Minibinder design against a DUF3885 domain-containing protein

The starting design was a 63-residue minibinder modelled against a DUF3885 domain-containing protein from Cytophagales, possibly one domain of the full protein. All structures and binding effects described here were computed, and none were measured.

Target sequence: MTVYPSKEWNKAQLKQHLIVIDHHLHEAAFNRNAPYTNVTQSLFIELLSLEGDLLQQAEQAGKRIDFLDEVGSNGKIQDITSLIYSMRQSVYNFNANRHTHENITVLVPDLNHFYGAGNGYFPNGLFFVCDHEDELAFFVGQDRIYFYRHLVRAFNEARTYLLATLNEQ

Starting binder: MSEEKLERIFEVARELLELADEGMSYSELSRIANRKIRKILSDDEYVIVELRPKRGNHPVFIV

Predicted complex (target, then binder):
């Protein structure tokens, strides 16, 4: 079955995208003690988009990145690729998430984050569980993604495959 | 969240605001909010609704 194709990257495009993603993954905003700000949100949203594109390229080239370790599965989320696609889609509604008419405010749930191990409730009322002391988690709705265990791993697996297959032969 | 769904949520929220202005308890407002707004939302969606009635506390519902 052919998924509707996106443009296939040439070698130069691949290398440029890999550099940009690698730079994002090393931003100080993702460090343990960094404050969570709108800059952090913007970087995460951009990272989801960039990694989604990279994973699409990997799948088109023959390897869907499909690990499931601590990926919360449901009928829509089957692996890390579908998680990233789903979160990317949801996050693009971020700027429209607060709606106020006179004496009524409706918040459509947005991005949350947590560094470390623990559980609790975010200010928007979402219950969360995070399992690792040295891990950053992002949440879009009830979907959780880990920075190192998920975003960094997915990037490394896709990069390794694509460089070995498309451009180093 | 579609604009249509959001408009429907606001219609329910206006009803809840009127009931809050009439003195309905938080517990009963919450039950109505969950019943009516849940029908609008997909299983994987939720919203936070804050009402600012003319008097009293500002109830907040997670639906």
């Amino acid at each position: 079955m052919t998924v509707y194709p996106s443009k296939e990257w040439n070698k130069a495009q691949l290398k440029q995208h890999l550099i940009v993603i690698d730079h994002h993954l090393h931003e100080a905003a993702f460090n343990r003690n960094a404050p969570y700000t709108n800059v952090t949100q913007s970087l995460f949203i951009e990272l989801l988009s960039l990694e989604g594109d990279l994973l699409q390229q990997a799948e088109q080239a023959g390897k869907r990145i499909d690990f499931l370790d601590e990926v919360g599965s449901n009928g829509k989320i089957q692996d890390i690729t579908s998680l990233i696609y789903s979160m990317r889609q949801s996050v693009y509604n971020f700027n429209a998430n607060r709606h106020t008419h006179e004496n009524i405010t409706v918040l459509v749930p947005d991005l949350n984050h947590f560094y470390g191990a623990g559980n609790g409730y975010f200010p928007n009322g979402l219950f969360f569980v995070c399992d690792h002391e040295d891990e950053l988690a992002f949440f879009v709705g009830q979907d959780r993604i880990y920075f190192y265990r998920h975003l960094v791993r997915a990037f490394n697996e896709a990069r390794t495959y694509l460089l070995a297959t498309l451009n180093e032969q | 969240m579609s604009e249509e769904k959001l408009e429907r949520i606001f219609e329910v929220a206006r009803e809840l605001l009127e009931l809050a202005d009439e003195g309905m308890s938080y517990s009963e407002l919450s039950r109505i909010a969950n019943r009516k707004i849940r029908k609008i939302l997909s299983d994987d969606e939720y919203v936070i609704v804050e009402l600012r009635p003319k008097r009293g506390n500002h109830p907040v519902f997670i639906v």

The binder's first strand paired with a target strand, with backbone hydrogen bonds from binder I48, E50 and R52 to target L107, T105 and N103. Its first helix lay alongside, covering target I104 and V106 and reaching H99 and H101. Each step mutated the parent sequence, the best design up to that point, and was compared with it.

Step 1 combined L6→K, L17→H, D44→A and L51→Y. L6 had touched target H99 and V106, L17 target N103 and I104, and L51 target I104, while D44 had no steady contact. Predicted affinity fell sharply, and no reliable pose emerged. Replacing three leucines with more polar residues probably spoiled the hydrophobic face, though no single mutation could be blamed.

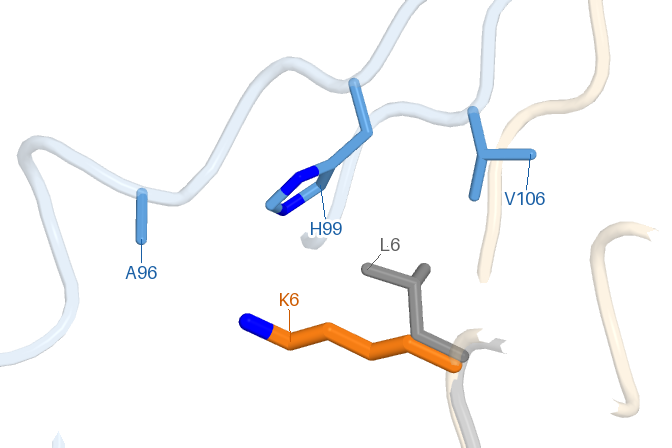
L6→K near target A96, H99 and V106, with the old side chain gray, the new one orange and target residues blue. Dashes in these pictures mark polar contacts in a single prediction; some don't hold up in repeat predictions, and the text doesn't count them.

Step 2 made R52→Q in the loop after the binder's first strand. The arginine had hydrogen bonded to target T105 and the backbones of E102 and N103. Predicted binding was essentially unchanged, and the parent stayed. Glutamine kept only the backbone bond and packing with N103, suggesting that arginine's extra bonds added little, as is common where water competes for them.

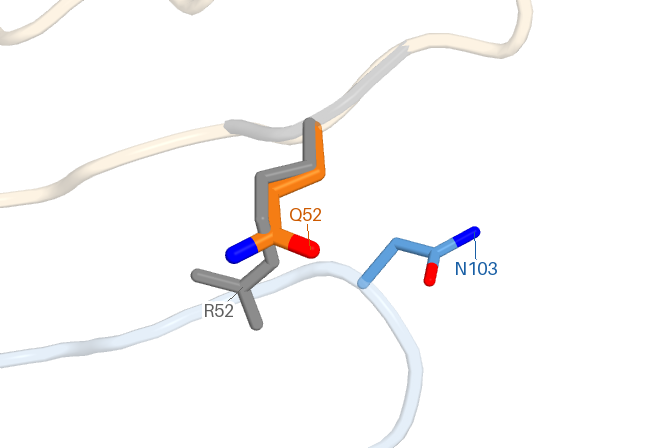
R52→Q beside target N103.

Step 3, F10→G, removed a ring on the first helix that had rested against target H99, H101, I104 and V106. The variant was expected to be a weaker binder, and its placement was uncertain. Glycine likely left a gap over that patch and may also have loosened the helix.

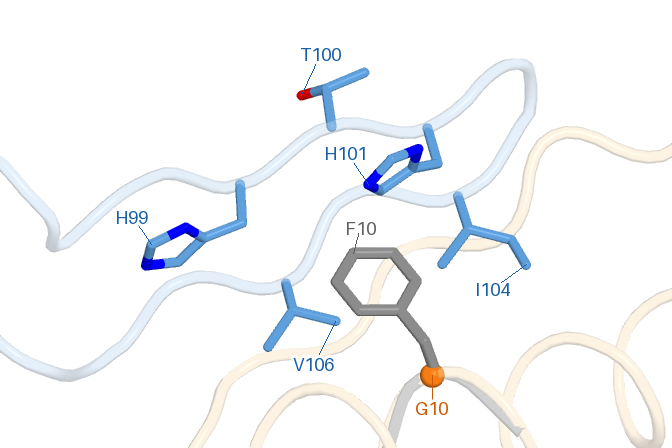
F10→G with target H99, H101, I104 and V106.

Step 4 brought together L6→T, L17→N, Y46→L and L51→S. The three leucines had covered target H99, I104 and V106, and loop residue Y46 had touched target P109. The set was predicted to destabilize the complex severely, leaving no dependable pose. As in step 1, lost hydrophobic surface was a plausible shared cause.

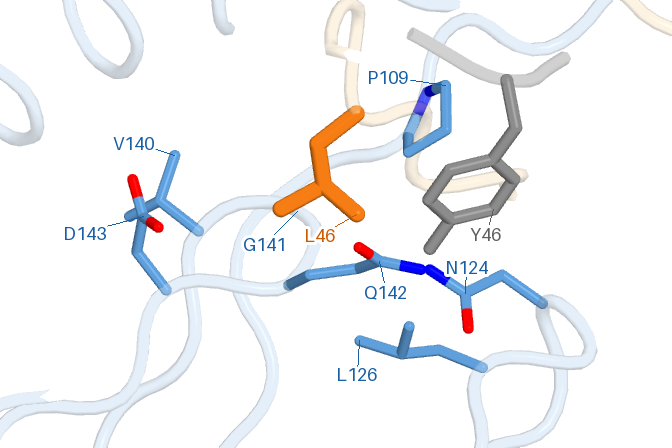
Y46→L with target P109 and its surroundings.

Step 5 tried M1→V, F10→Q, A13→M and V47→Y. M1 had touched target V108, F10 the patch around target I104 and V106, A13 target I104, and V47 target V106. The modelled interaction got much weaker, with no settled arrangement. Losing the phenylalanine may have combined with crowding from the larger residues at 13 and 47.

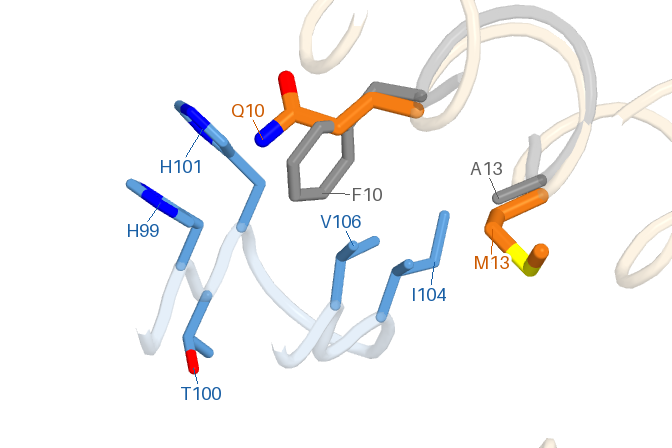
F10→Q and A13→M facing target H99, H101, I104 and V106.

Step 6 paired Y46→S with V47→I, where the tyrosine had leaned on target P109 and the valine on target V106. Predicted affinity rose, and the variant became the parent sequence. S46 hydrogen bonded to the backbone of target N38 and touched Q41, while I47 reached target V108 as well as V106. Binder L6 lost its contact with V106. A small polar residue may have let the loop settle against the target helix, but the fuller packing of isoleucine could also have contributed.

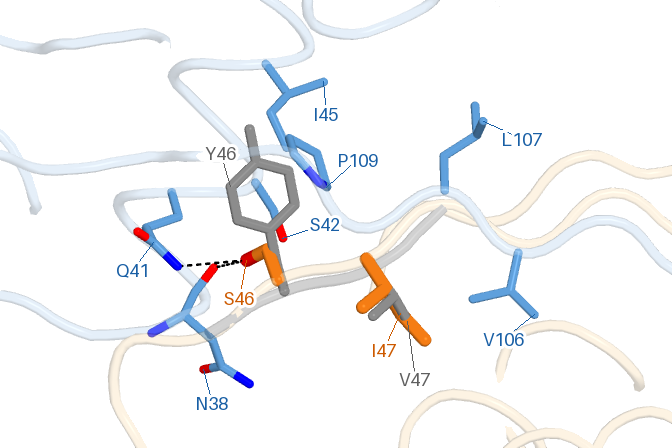
Y46→S and V47→I among target N38, Q41, V106 and P109.

Step 7 introduced L6→R, D44→S, S46→D and E50→Q. L6 had touched target H99, S46 had bonded to target N38, and the backbones of D44 and E50 to target Q41 and T105. Together they were predicted to diminish binding greatly, and no pose could be trusted. New charges at 6 and 46 were plausible causes, since charged groups are costly to bury.

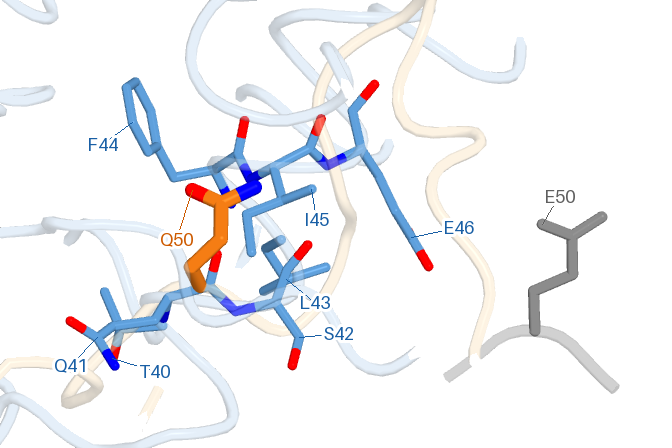
E50→Q with target residues T40 to E46.

In step 8, F10→G was joined by I48→L. F10 had covered its helix-side patch, and I48 had sat against target Y92 and L107 while bonding to the L107 backbone. Predicted affinity dropped steeply, without a credible pose. The loss exceeded that from F10→G alone on the earlier parent, hinting that leucine suited the strand less well than β-branched isoleucine.

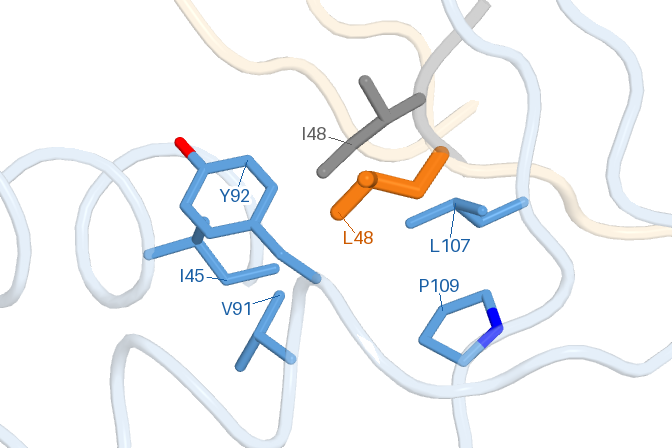
I48→L near target I45, V91, Y92, L107 and P109.

Step 9 comprised R14→E, S25→P, D44→S and S46→T. R14 had touched target I104, S25 had no steady contact, and D44 and S46 had bonded to target Q41 and N38 respectively. This variant was expected to be a stronger binder, and all four mutations were carried forward. T46 now hydrogen bonded to Q41 and packed against it. Contacts at 14, 25 and 44 were unchanged, and binder I47 lost target V108. Threonine's fit against Q41 was one possible source of the gain, but it was not isolated.

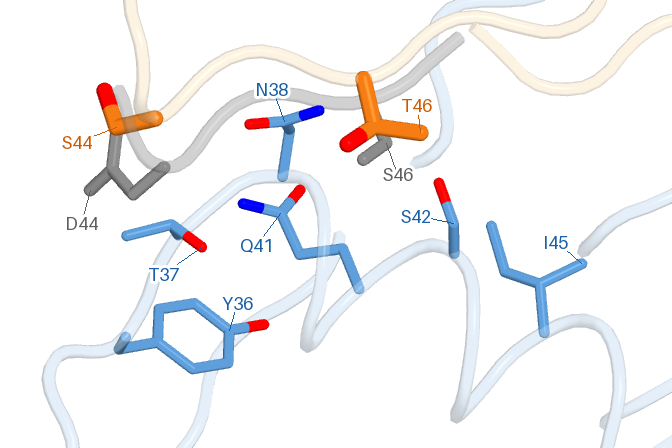
S46→T and D44→S beside target N38, Q41 and S42.

Step 10 was I9→E, at a helix position that had packed against target V106. It was predicted to destabilize the complex badly, and the binder found no clear placement. A carboxylate against valine would likely shed water without gaining a polar partner.

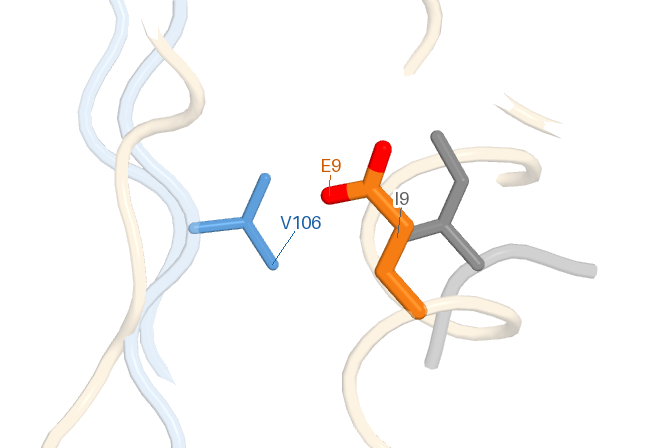
I9→E facing target V106.

Step 11 coupled D43→E with T46→G. D43 had shared a backbone hydrogen bond with target N38, and T46 had bonded to target Q41. The modelled interaction became far weaker. Both new residues only grazed the target, and hydrogen bonds from binder S44 to Q41 and from binder R52 to target E102 and T105 disappeared. The loop seemed to have lost its hold, perhaps because glycine offered no hydroxyl and more flexibility.

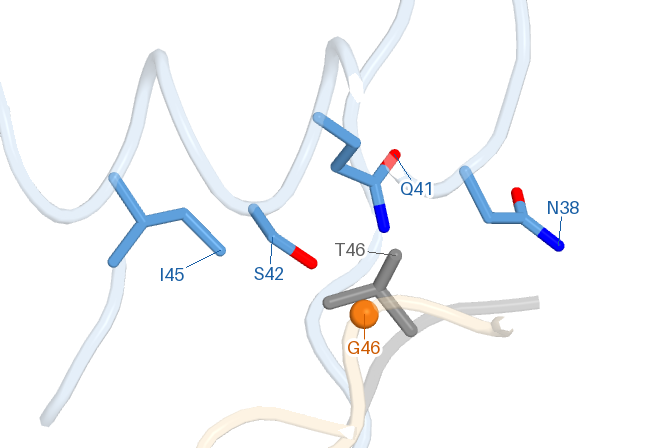
T46→G near target N38, Q41, S42 and I45.

Step 12 changed one residue, T46→H, replacing the side chain that had bonded to and packed on target Q41. Predicted affinity fell a long way. Histidine touched target N38 and Q41 but made no hydrogen bond, and binder D43 and S44 lost their backbone bonds to those residues. The ring was probably too bulky for the loop to sit close.

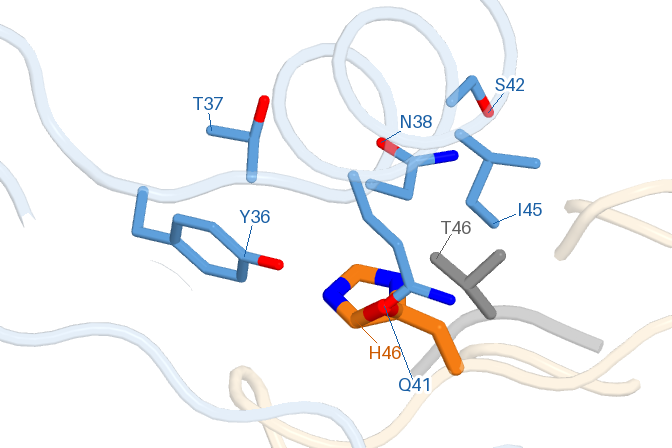
T46→H near target N38, Q41, S42 and I45.

Step 13, I48→V, shortened a strand residue that had contacted target Y92, L107 and P109. This was predicted to diminish binding. Valine kept Y92, L107 and the backbone bond but no longer reached P109, so isoleucine's extra carbon apparently helped fill the site.

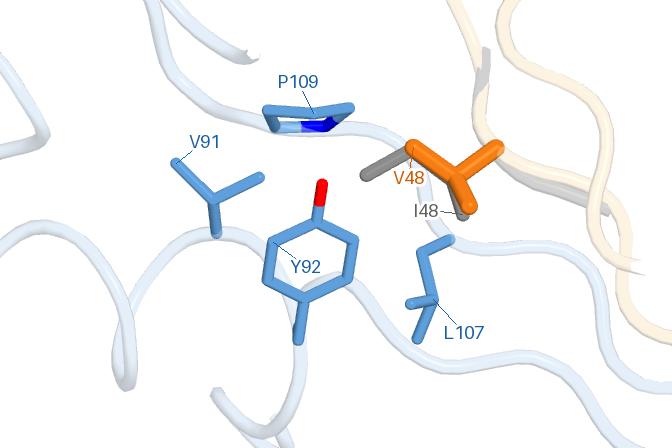
I48→V with target V91, Y92, L107 and P109.

Step 14 made E14→Q and E50→F. E14 had touched target I104, and E50 had paired with the backbone of target T105. The result was expected to be a weaker binder. Both contacts persisted and F50 added packing on target T105 and L107, while binder R52 lost its bonds to target E102 and T105. Since step 2 had lost those bonds harmlessly, the contacts did not readily explain the decline.

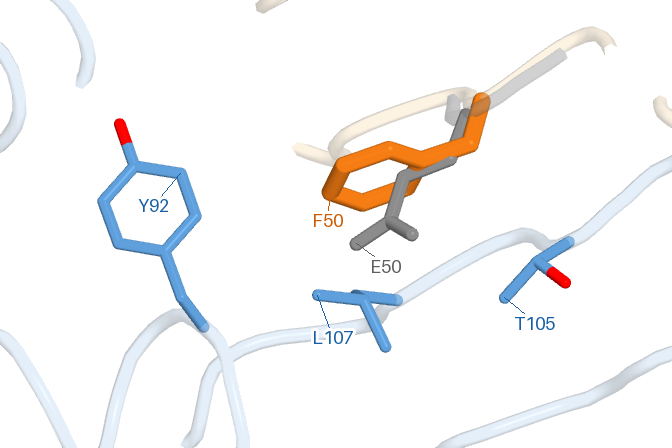
E50→F beside target Y92, T105 and L107.

Step 15 was N34→Q in the binder's second helix, where asparagine had no steady target contact. The mutation was predicted to boost binding and entered the parent sequence. Glutamine made no steady contact either, so the interface offered no explanation. Its greater preference for helices may have steadied the binder's fold.

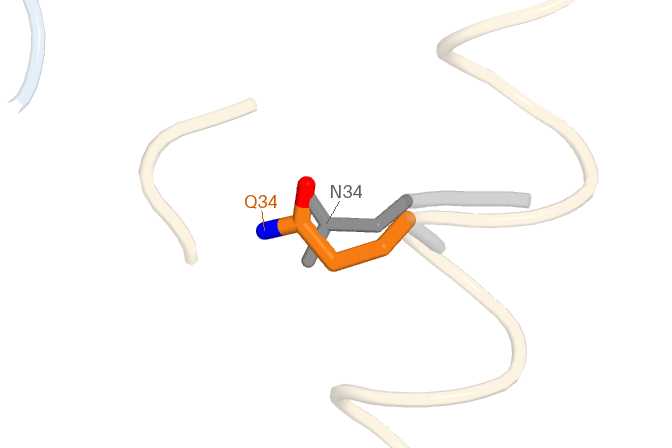
N34→Q, with no target residue close enough to be drawn.

Step 16 combined L6→H and R52→H. L6 had touched target H99, and R52 had bonded to target E102, N103 and T105. Predicted affinity fell heavily, and the pose was unreliable. The earlier tolerance of glutamine at 52 pointed toward the loss of L6, although histidine at 52 was never tried alone.

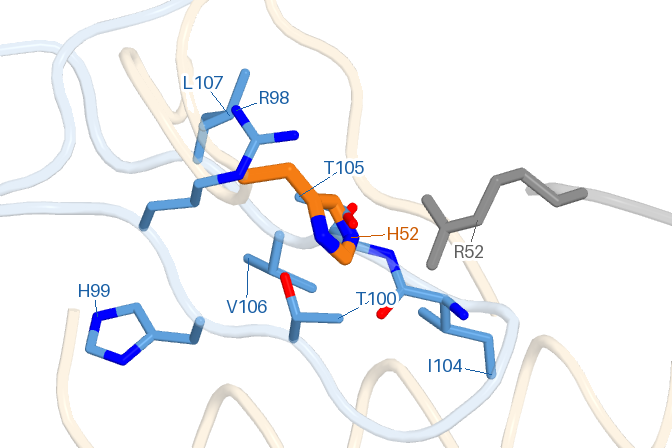
R52→H with target H99, I104, T105 and V106.

Step 17 tested S44→M with I62→E. The S44 backbone had bonded to target Q41, and I62, on the binder's second strand, had rested on target S42 and I45. The pair was predicted to destabilize the complex markedly, with no convincing pose. A charge against I45 was a likely cost, though methionine might also have disturbed the loop.

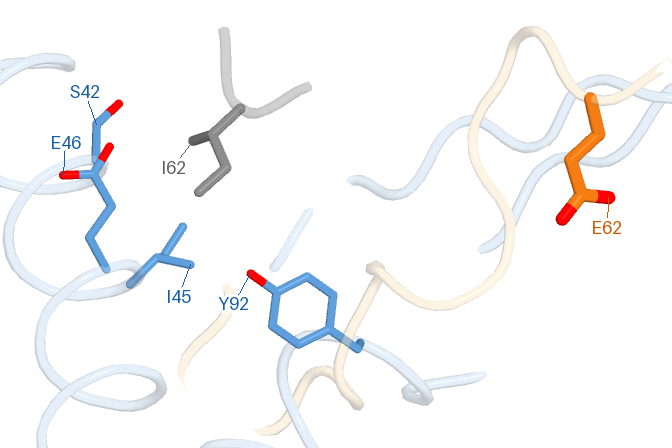
I62→E near target S42, I45, E46 and Y92.

Step 18, S44→D, restored the starting residue where serine's backbone had bonded to target Q41. The modelled interaction stayed about the same, and serine was retained. Aspartate kept the bond, which needed no particular side chain, suggesting that D44→S had contributed little in step 9.

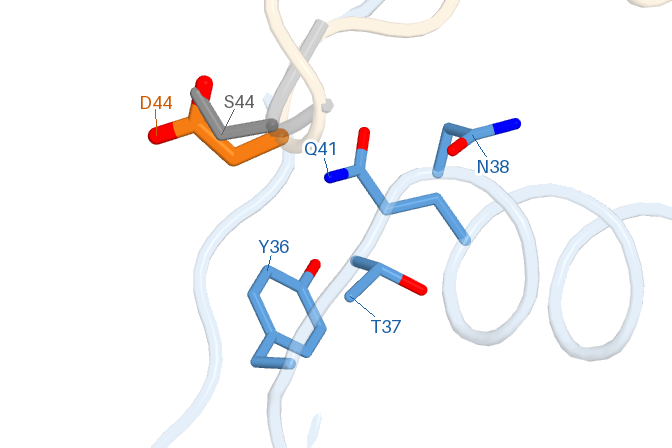
S44→D beside target Y36, T37, N38 and Q41.

Step 19 paired I9→R with E14→D, at residues that had touched target V106 and I104 respectively. The variant was expected to be a much weaker binder and had no well-defined pose. As in step 10, a charge at 9 probably suited V106 poorly, and aspartate may also have weakened the helix.

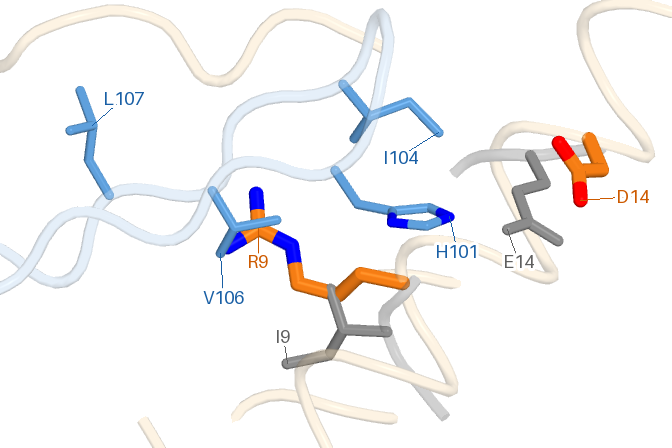
I9→R and E14→D facing target H101, I104, V106 and L107.

The best design overall came from step 15 and differed from the start by R14→E, S25→P, N34→Q, D44→S, Y46→T and V47→I. It was expected to be a much stronger binder than the starting design, and its interface was modelled with confidence.

Final binder: MSEEKLERIFEVAEELLELADEGMPYSELSRIAQRKIRKILSDSETIIVELRPKRGNHPVFIV

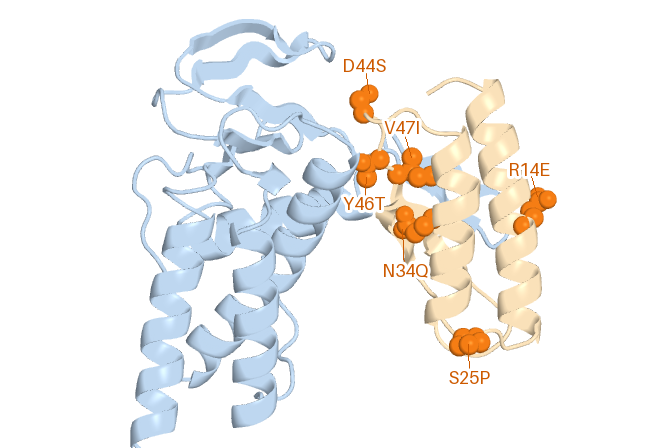
The whole final complex, with the target pale blue, the binder pale orange and side chains that differ from the start as orange spheres.

For this target, the predictions favored a binder strand paired along target N103 to L107, backed by a hydrophobic helix face. Binder I9 and F10 over target V106 and I104 had the most direct support, along with I48 against target Y92, L107 and P109, where valine was too short. Nonpolar residues at binder 6, 17, 47, 51 and 62 also appeared preferable, though these were only changed in combinations. Binder 46 did best with a small hydroxyl side chain, serine or threonine, beside target N38 and Q41, allowing the neighbouring loop backbone to bond there. Binder 44 accepted serine or aspartate, 52 accepted arginine or glutamine, and 34 favored glutamine over asparagine away from the interface. The predictions argued against charges on the hydrophobic contacts, glycine at 10 and a bulky ring at 46.